Biochemist: Which surface of the target does the binder cover?

Structural biologist: A patch of strands and neighbouring loops, mixing acidic and nonpolar side chains, on a proteinase inhibitor I42 chagasin domain-containing protein from Aequorivita. The structures and the changes in binding are all predictions, not measurements.

Biochemist: The target sequence is MSKIKLVTITFTLILFASCAGPYTYKDSGKTVELSVNDVFEIVLEGEPGSGYVWELDEPTSFVRLESISTENESGKDKFIFHFKAVAQGQETIFLEYSKEEAINKNFELKVVVGTLGAVL

The starting design, a helical minibinder of 91 residues, is DEEDLLEWIIRNLPFSRQDREYLLMLLRRIRQHRGRKRKNKYRELLREYRRRLKRARSREEYIRIIEELYDRVPKRRFKRMLRFVLFFLRQ

Folding the sequences together gives this model.
């Protein structure tokens, strides 16, 4: 409890700036630690008008894709994948940037979902 | 076409409401990004599989039929959606 609260308080400042922020393409290949009920975003860029889109490539068991939104920002498409950790376990999220049968890029993020933090 | 068969599968096979809504969300994204609808040379194959699915009476039969279809179609997004369908049928 106190260790989680201490980490939460300190991490609230850092988390809002870095850990609460989205995962982006530079995070591909990384492993992240989550707790059940954590929400997080993966934000990936695309070229407007190219016909390429980011898509979830494999089903997931321990995180759930809640929604996908797309925004155009500064001449780029932003694909925002809204996830929630729903069960203890570990898996890799696979996203693919493709147009019909052509594959341009891949994204991989290993997630390790632990138990809920201390009840507050 | 393939997306019509997928919609039929998602709406008519024994999915939970949550799983059905999730699969429909994924299918909508595919439809949004498909571009123009094209003629499909696999149309008769898809009709045959729809007929087989309509005759099936169990989750296990649905799974076997969809696994067979997966091996017979080439389109990557269609195969991916069939993997998602199978994932939830096997739950």
């Amino acid at each position: 409890m106190s260790k989680i609260k201490l980490v939460t308080i300190t991490f609230t400042l850092i988390l809002f700036a870095s850990c609460a922020g989205p995962y982006t393409y530079k995070d591909s290949g990384k492993t992240v630690e989550l707790s059940v009920n954590d929400v997080f975003e993966i934000v990936l860029e695309g070229e407007p008008g190219s016909g390429y889109v980011w898509e979830l490539d494999e089903p997931t068991s321990f995180v759930r894709l809640e929604s996908i939104s797309t925004e155009n920002e500064s001449g780029k498409d932003k694909f925002i994948f809204h996830f929630k950790a729903v069960a203890q376990g570990q898996e890799t999220i696979f996203l693919e940037y493709s147009k019909e049968e052509a594959i341009n890029k891949n994204f991989e993020l290993k997630v390790v979902v632990g138990t809920l933090g201390a009840v507050l | 076409d393939e997306e019509d068969l997928l919609e039929w599968i998602i709406r008519n096979l024994p999915f939970s409401r949550q799983d059905r809504e999730y699969l429909l969300m994924l299918l909508r994204r595919i439809r949004q990004h498909r571009g123009r609808k094209r003629k499909n040379k696999y149309r008769e194959l898809l009709r045959e599989y729809r007929r087989r699915l309509k005759r099936a009476r169990s989750r296990e039969e649905y799974i076997r039929i969809i696994e067979e279809l997966y091996d017979r179609v080439p389109k990557r997004r269609f195969k991916r959606m069939l993997r998602f369908v199978l994932f939830f049928l096997r739950q």

What do the binder swaps Q18→A, R76→F and R80→P do?

Structural biologist: Computed binding drops sharply, and no reliable pose emerges. R76 forms a salt bridge to target E96, and R80 to target E55, D57 and E96. Losing those charges probably hurts, and proline may disrupt the fifth helix.

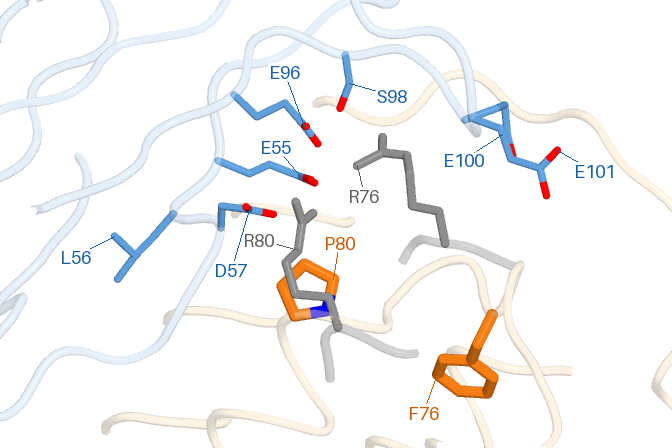
R80→P and R76→F near target E55, D57 and E96, with old side chains gray, new ones orange and target residues blue. The close-ups each come from a single predicted structure, whose polar contacts are dashed; a bond that most other predictions lack is treated as absent in the text.

Biochemist: What about R38→L with R80→Y?

Structural biologist: That comes out far behind in the prediction, with no dependable placement. Loop residue R38 only grazes target E100, so the likelier cause is neutral tyrosine replacing R80 among the acids.

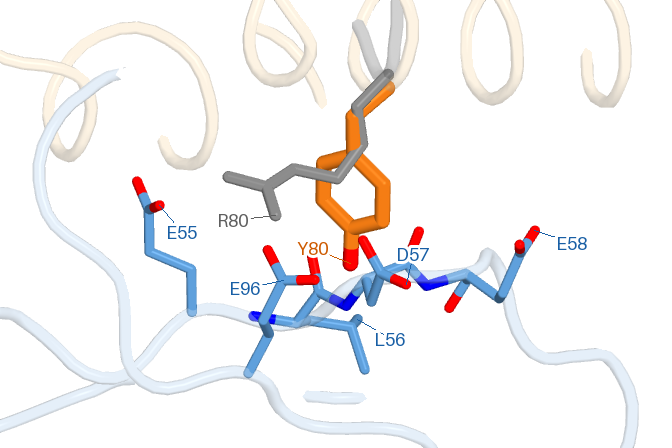
R80→Y, laid onto the earlier pose, near target E55, D57 and E96.

Biochemist: And R29→K with F84→Y?

Structural biologist: Computed binding falls steeply, and the pose is uncertain. R29 rests on target I68, and F84 on the target stretch from L56 to P59. Tyrosine's hydroxyl may fit poorly there, but either swap could be responsible.

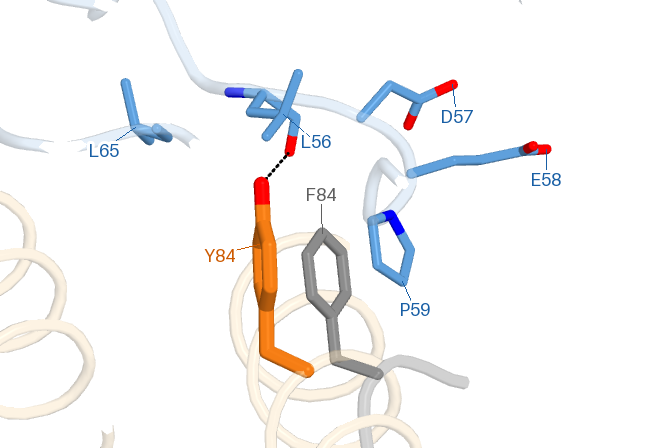
F84→Y beside target L56, D57, E58 and P59.

Biochemist: How do H33→L, R34→L and R77→E fare?

Structural biologist: They land far behind in the prediction. L33 still touches target V53, and R34 had little contact to lose. Position 77, however, trades a salt bridge with target E55 for a like charge beside it, suggesting repulsion.

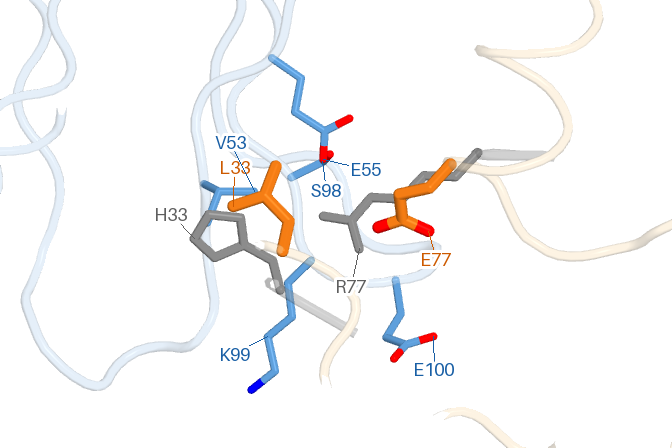
R77→E and H33→L near target V53 and E55.

Biochemist: What happens with K75→S and F78→A?

Structural biologist: Computed binding goes down a long way, which the contacts don't explain. Position 75 just brushes target E101 before and after, and 78 has no steady partner. F78 might support the binder's own fold.

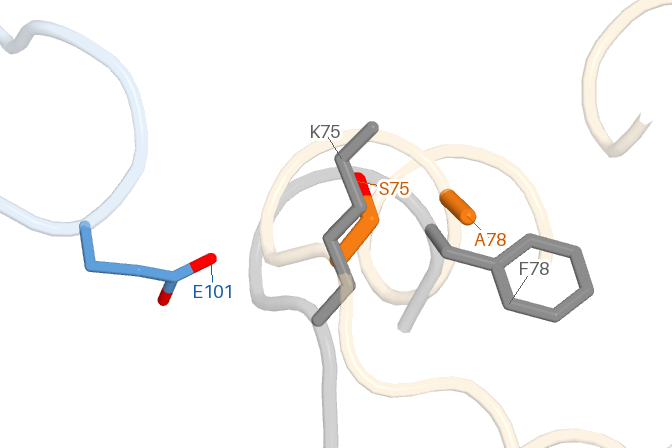
K75→S and F78→A, with target E101.

Biochemist: And Y22→L, M25→Y and R76→T?

Structural biologist: Computed binding goes up, making this the incumbent, our best design so far. In the second helix, L22 keeps the contact with target L65, while Y25 shifts from target L65 and E66 to S67 and hydrogen-bonds to the I68 backbone. T76 loses the bridge to target E96, so the gain plausibly comes from the second helix.

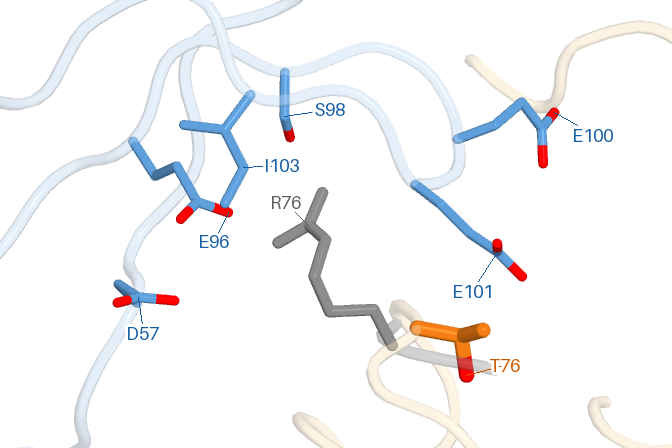
R76→T near target E96, E101 and I103.

Biochemist: What do E2→D and T76→R do on that background?

Structural biologist: The variant comes out ahead in the prediction and becomes the incumbent. R76 regains its bridge to target E96, backbone hydrogen bond to E101 and packing on I103. Binder Q18 also gains a hydrogen bond to target R64. Position 2 has no steady contact, so arginine is the likelier contributor.

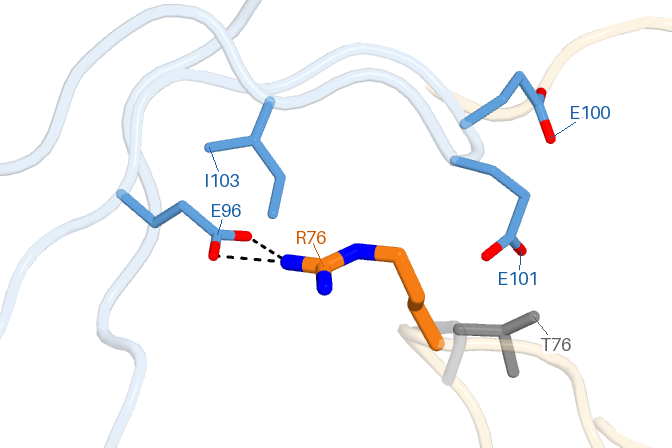
T76→R near target E96, E101 and I103.

Biochemist: How about F84→L, F87→H and Q91→N?

Structural biologist: Computed binding goes down heavily. Of the target stretch that F84 covers, L84 reaches only P59. H87 adds a hydrogen bond to the target T60 backbone, and position 91 stays clear. The smaller footprint at 84 may be the cost.

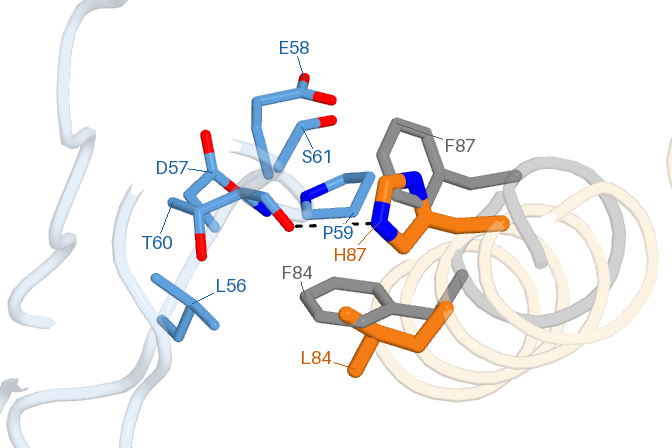
F84→L and F87→H along target L56 to S61.

Biochemist: And Y25→M with K75→S?

Structural biologist: Computed binding is essentially unchanged, and the incumbent stays. M25 loses the hydrogen bond to target I68 but lies along L65, E66 and S67, perhaps compensating. S75 still skims target E101. Its apparent harmlessness here points toward F78→A in the earlier pairing.

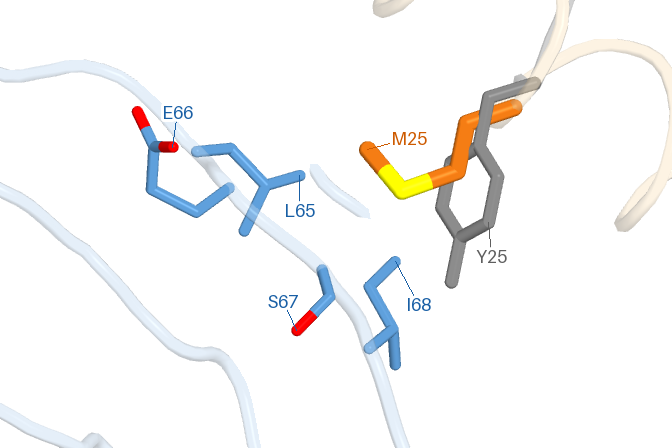
Y25→M beside target L65, E66, S67 and I68.

Biochemist: What comes of L22→Y, R29→M and F84→M?

Structural biologist: The prediction puts them far behind. Y22 touches target R64 and L65, and M29 keeps target I68. M84 loses target D57, while binder Q18 leaves target R64. A flexible chain may substitute poorly for the flat ring, though that swap isn't isolated.

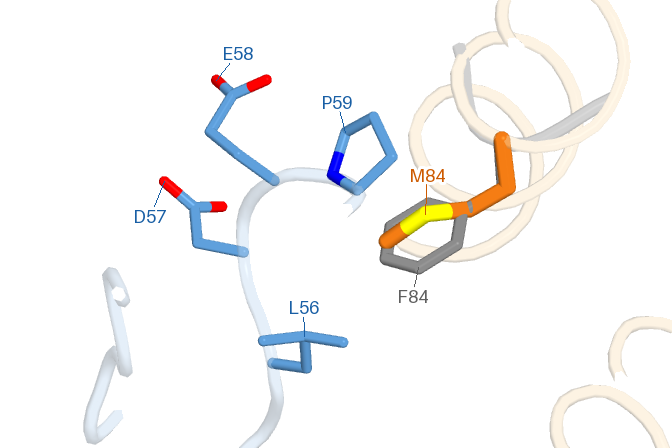
F84→M beside target L56, D57, E58 and P59.

Biochemist: And L22→Y, Y25→A and Y42→N?

Structural biologist: Computed binding goes down. Alanine loses Y25's hold on target S67 and I68, and Y22 only grazes target L65, where leucine sits snugly. Position 42 has no steady contact either way. Thinner packing along the second helix is a reasonable explanation.

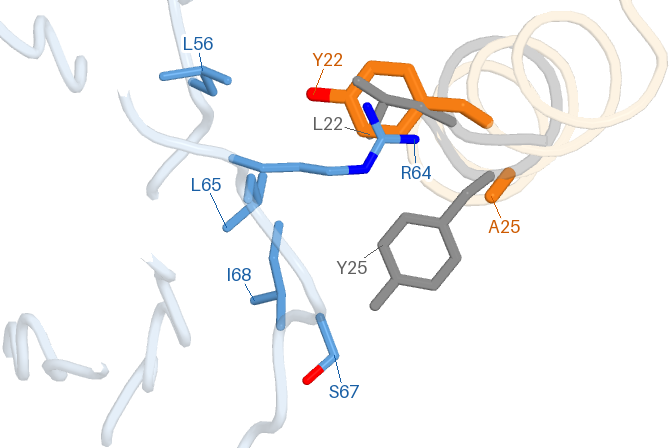
L22→Y and Y25→A near target L65, S67 and I68.

Biochemist: What about R29→H with R77→Q?

Structural biologist: This pair comes out behind in the prediction. H29 adds packing on target V53 and F79 and a hydrogen bond to the W54 backbone. But Q77 reduces the salt bridge with target E55 to a hydrogen bond, and binder R83 loses its bond to the target D57 backbone. Those losses may outweigh the additions.

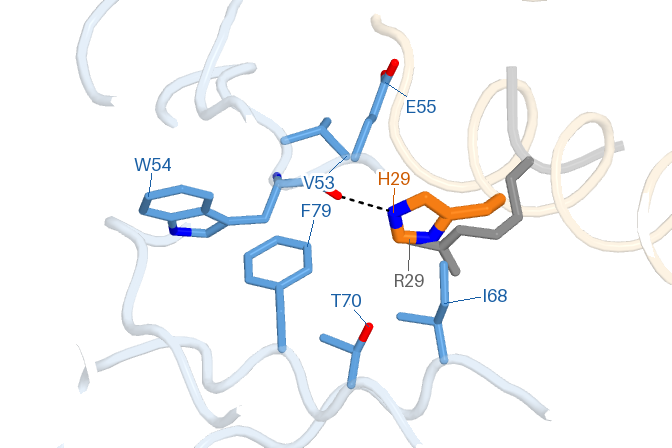
R29→H near target V53, W54, I68 and F79.

Biochemist: How do R76→H, R80→K and F84→H compare?

Structural biologist: Computed binding declines. K80 preserves the salt bridges, but H76 offers target E96 only a hydrogen bond and lets go of E101. H84 bonds to the target L56 backbone while losing D57. Histidine, mostly neutral and fairly polar, may be a weak stand-in at either site.

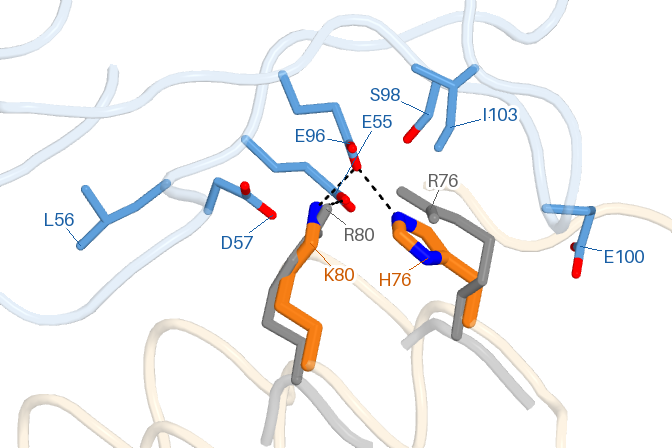
R80→K and R76→H near target E55, D57, E96 and I103.

Biochemist: And R34→Y, R76→K and F84→I?

Structural biologist: They finish far behind in the prediction, without a trustworthy pose. R34 is peripheral. Lysine keeps the charge facing target E96 but has less reach, and branched isoleucine may not cover target L56 to P59 as a ring does.

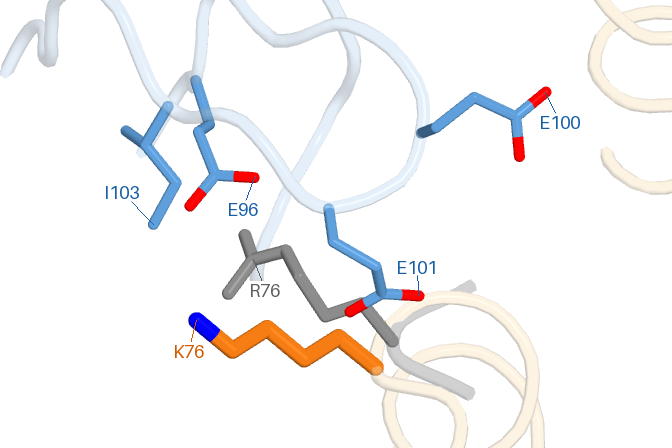
R76→K, laid onto the earlier pose, near target E96, E101 and I103.

Biochemist: What do Q18→E, L22→Y and Y25→M give?

Structural biologist: Lower computed binding. Despite its opposite charge, E18 hardly meets target R64, losing glutamine's hydrogen bond. Y22 lies on target R64 and L65, and M25 retains only L65. Since Y25→M seemed tolerable before, the other swaps or their combination look more suspect.

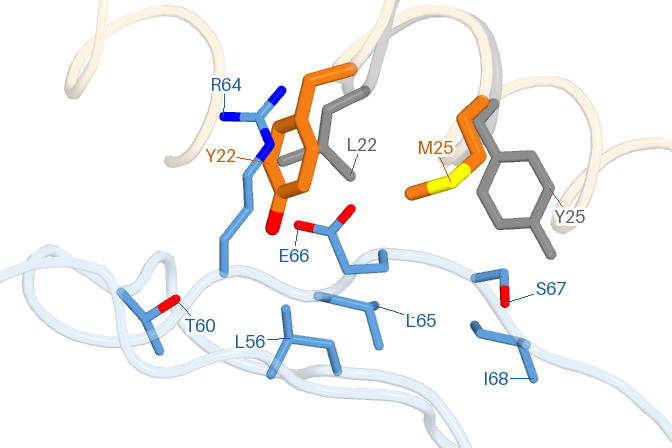
Y25→M and L22→Y along target R64 to I68.

Biochemist: And L22→Y with R29→H?

Structural biologist: That variant trails in the prediction. Y22 keeps target L65, and H29 keeps target I68 and again bonds to the W54 backbone. Binder Q18 loses target R64, but that also happened with Y25→M and K75→S at no evident cost, so the contacts leave this unexplained.

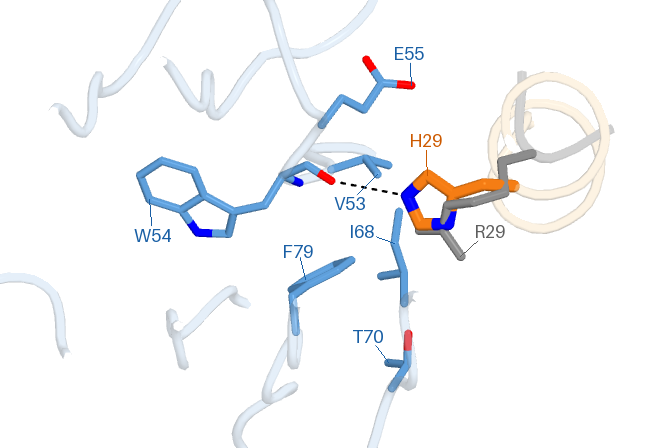
R29→H near target W54 and I68.

Biochemist: How about R34→K with R83→M?

Structural biologist: Computed binding takes a large fall. Position 34 stays marginal. M83 merely leans on target E58, whereas arginine bridges to D57 and E58 and bonds to the D57 backbone. This acidic loop appears to need a positive partner.

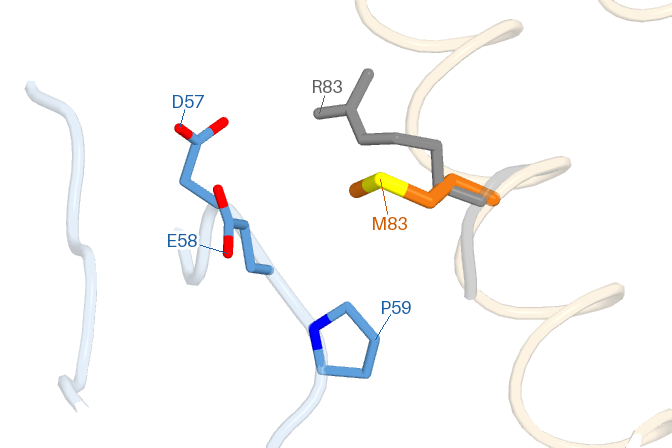
R83→M beside target D57, E58 and P59.

Biochemist: And R29→M, R77→T and F84→E?

Structural biologist: The variant is far behind in the prediction and cannot be placed with confidence. Threonine removes the charge paired with target E55, and glutamate replaces a ring with negative charge where target D57 and E58 would probably repel it.

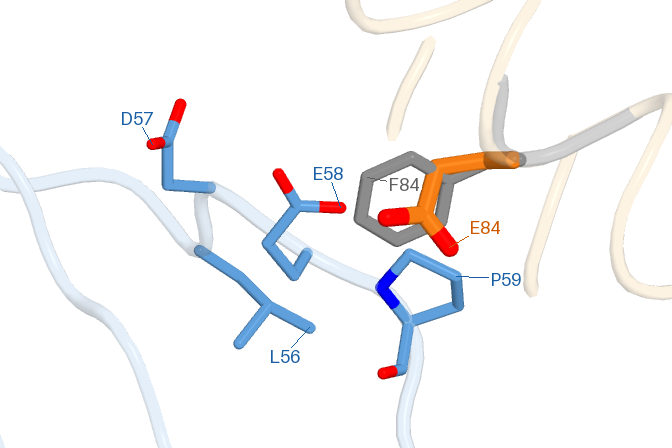
F84→E, laid onto the earlier pose, beside target L56 to P59.

Biochemist: What about R29→P with R80→K?

Structural biologist: Computed binding goes down sharply. P29 loses target I68, and binder H33 comes off target V53, consistent with proline distorting the second helix. K80 keeps its bridge to target E55 but this time loses those to D57 and E96.

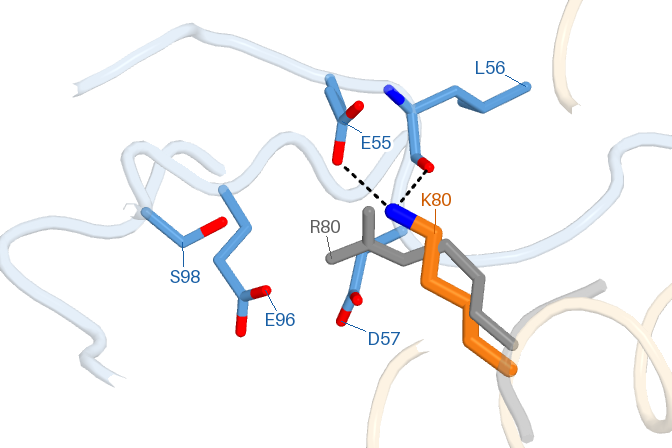
R80→K near target E55, D57 and E96.

Biochemist: Which design is best overall?

Structural biologist: The one carrying E2→D, Y22→L and M25→Y, with R76 restored. It comes out ahead of the start in the prediction, with a confidently modelled interface. Its sequence is DDEDLLEWIIRNLPFSRQDRELLLYLLRRIRQHRGRKRKNKYRELLREYRRRLKRARSREEYIRIIEELYDRVPKRRFKRMLRFVLFFLRQ

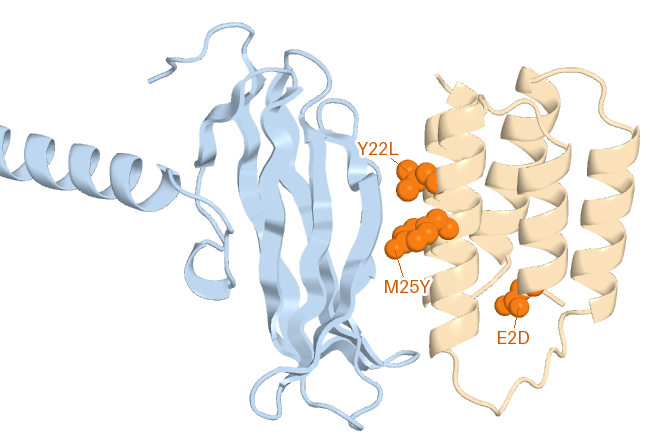
The final complex, with the target pale blue, the binder pale orange and side chains that differ from the start as orange spheres.

Biochemist: So what does this target want from a binder?

Structural biologist: The predictions favor arginines at binder positions 76, 77, 80 and 83, facing target E55, D57, E58 and E96. Beside them, they favor phenylalanine at 84, spanning target L56 to P59, with F87 on target P59 and T60.

Along the second helix, the favored set is Q18 on target R64, L22 on L65, Y25 on S67 and I68, R29 on I68 and H33 on V53. Methionine appears workable at 25.

The swaps came in groups, so individual effects remain inferences. Still, the predictions argue against neutral or negative side chains facing the acidic patch, proline within the contacting helices, replacing F84, and trimming F78, even though it has no steady contact with the target.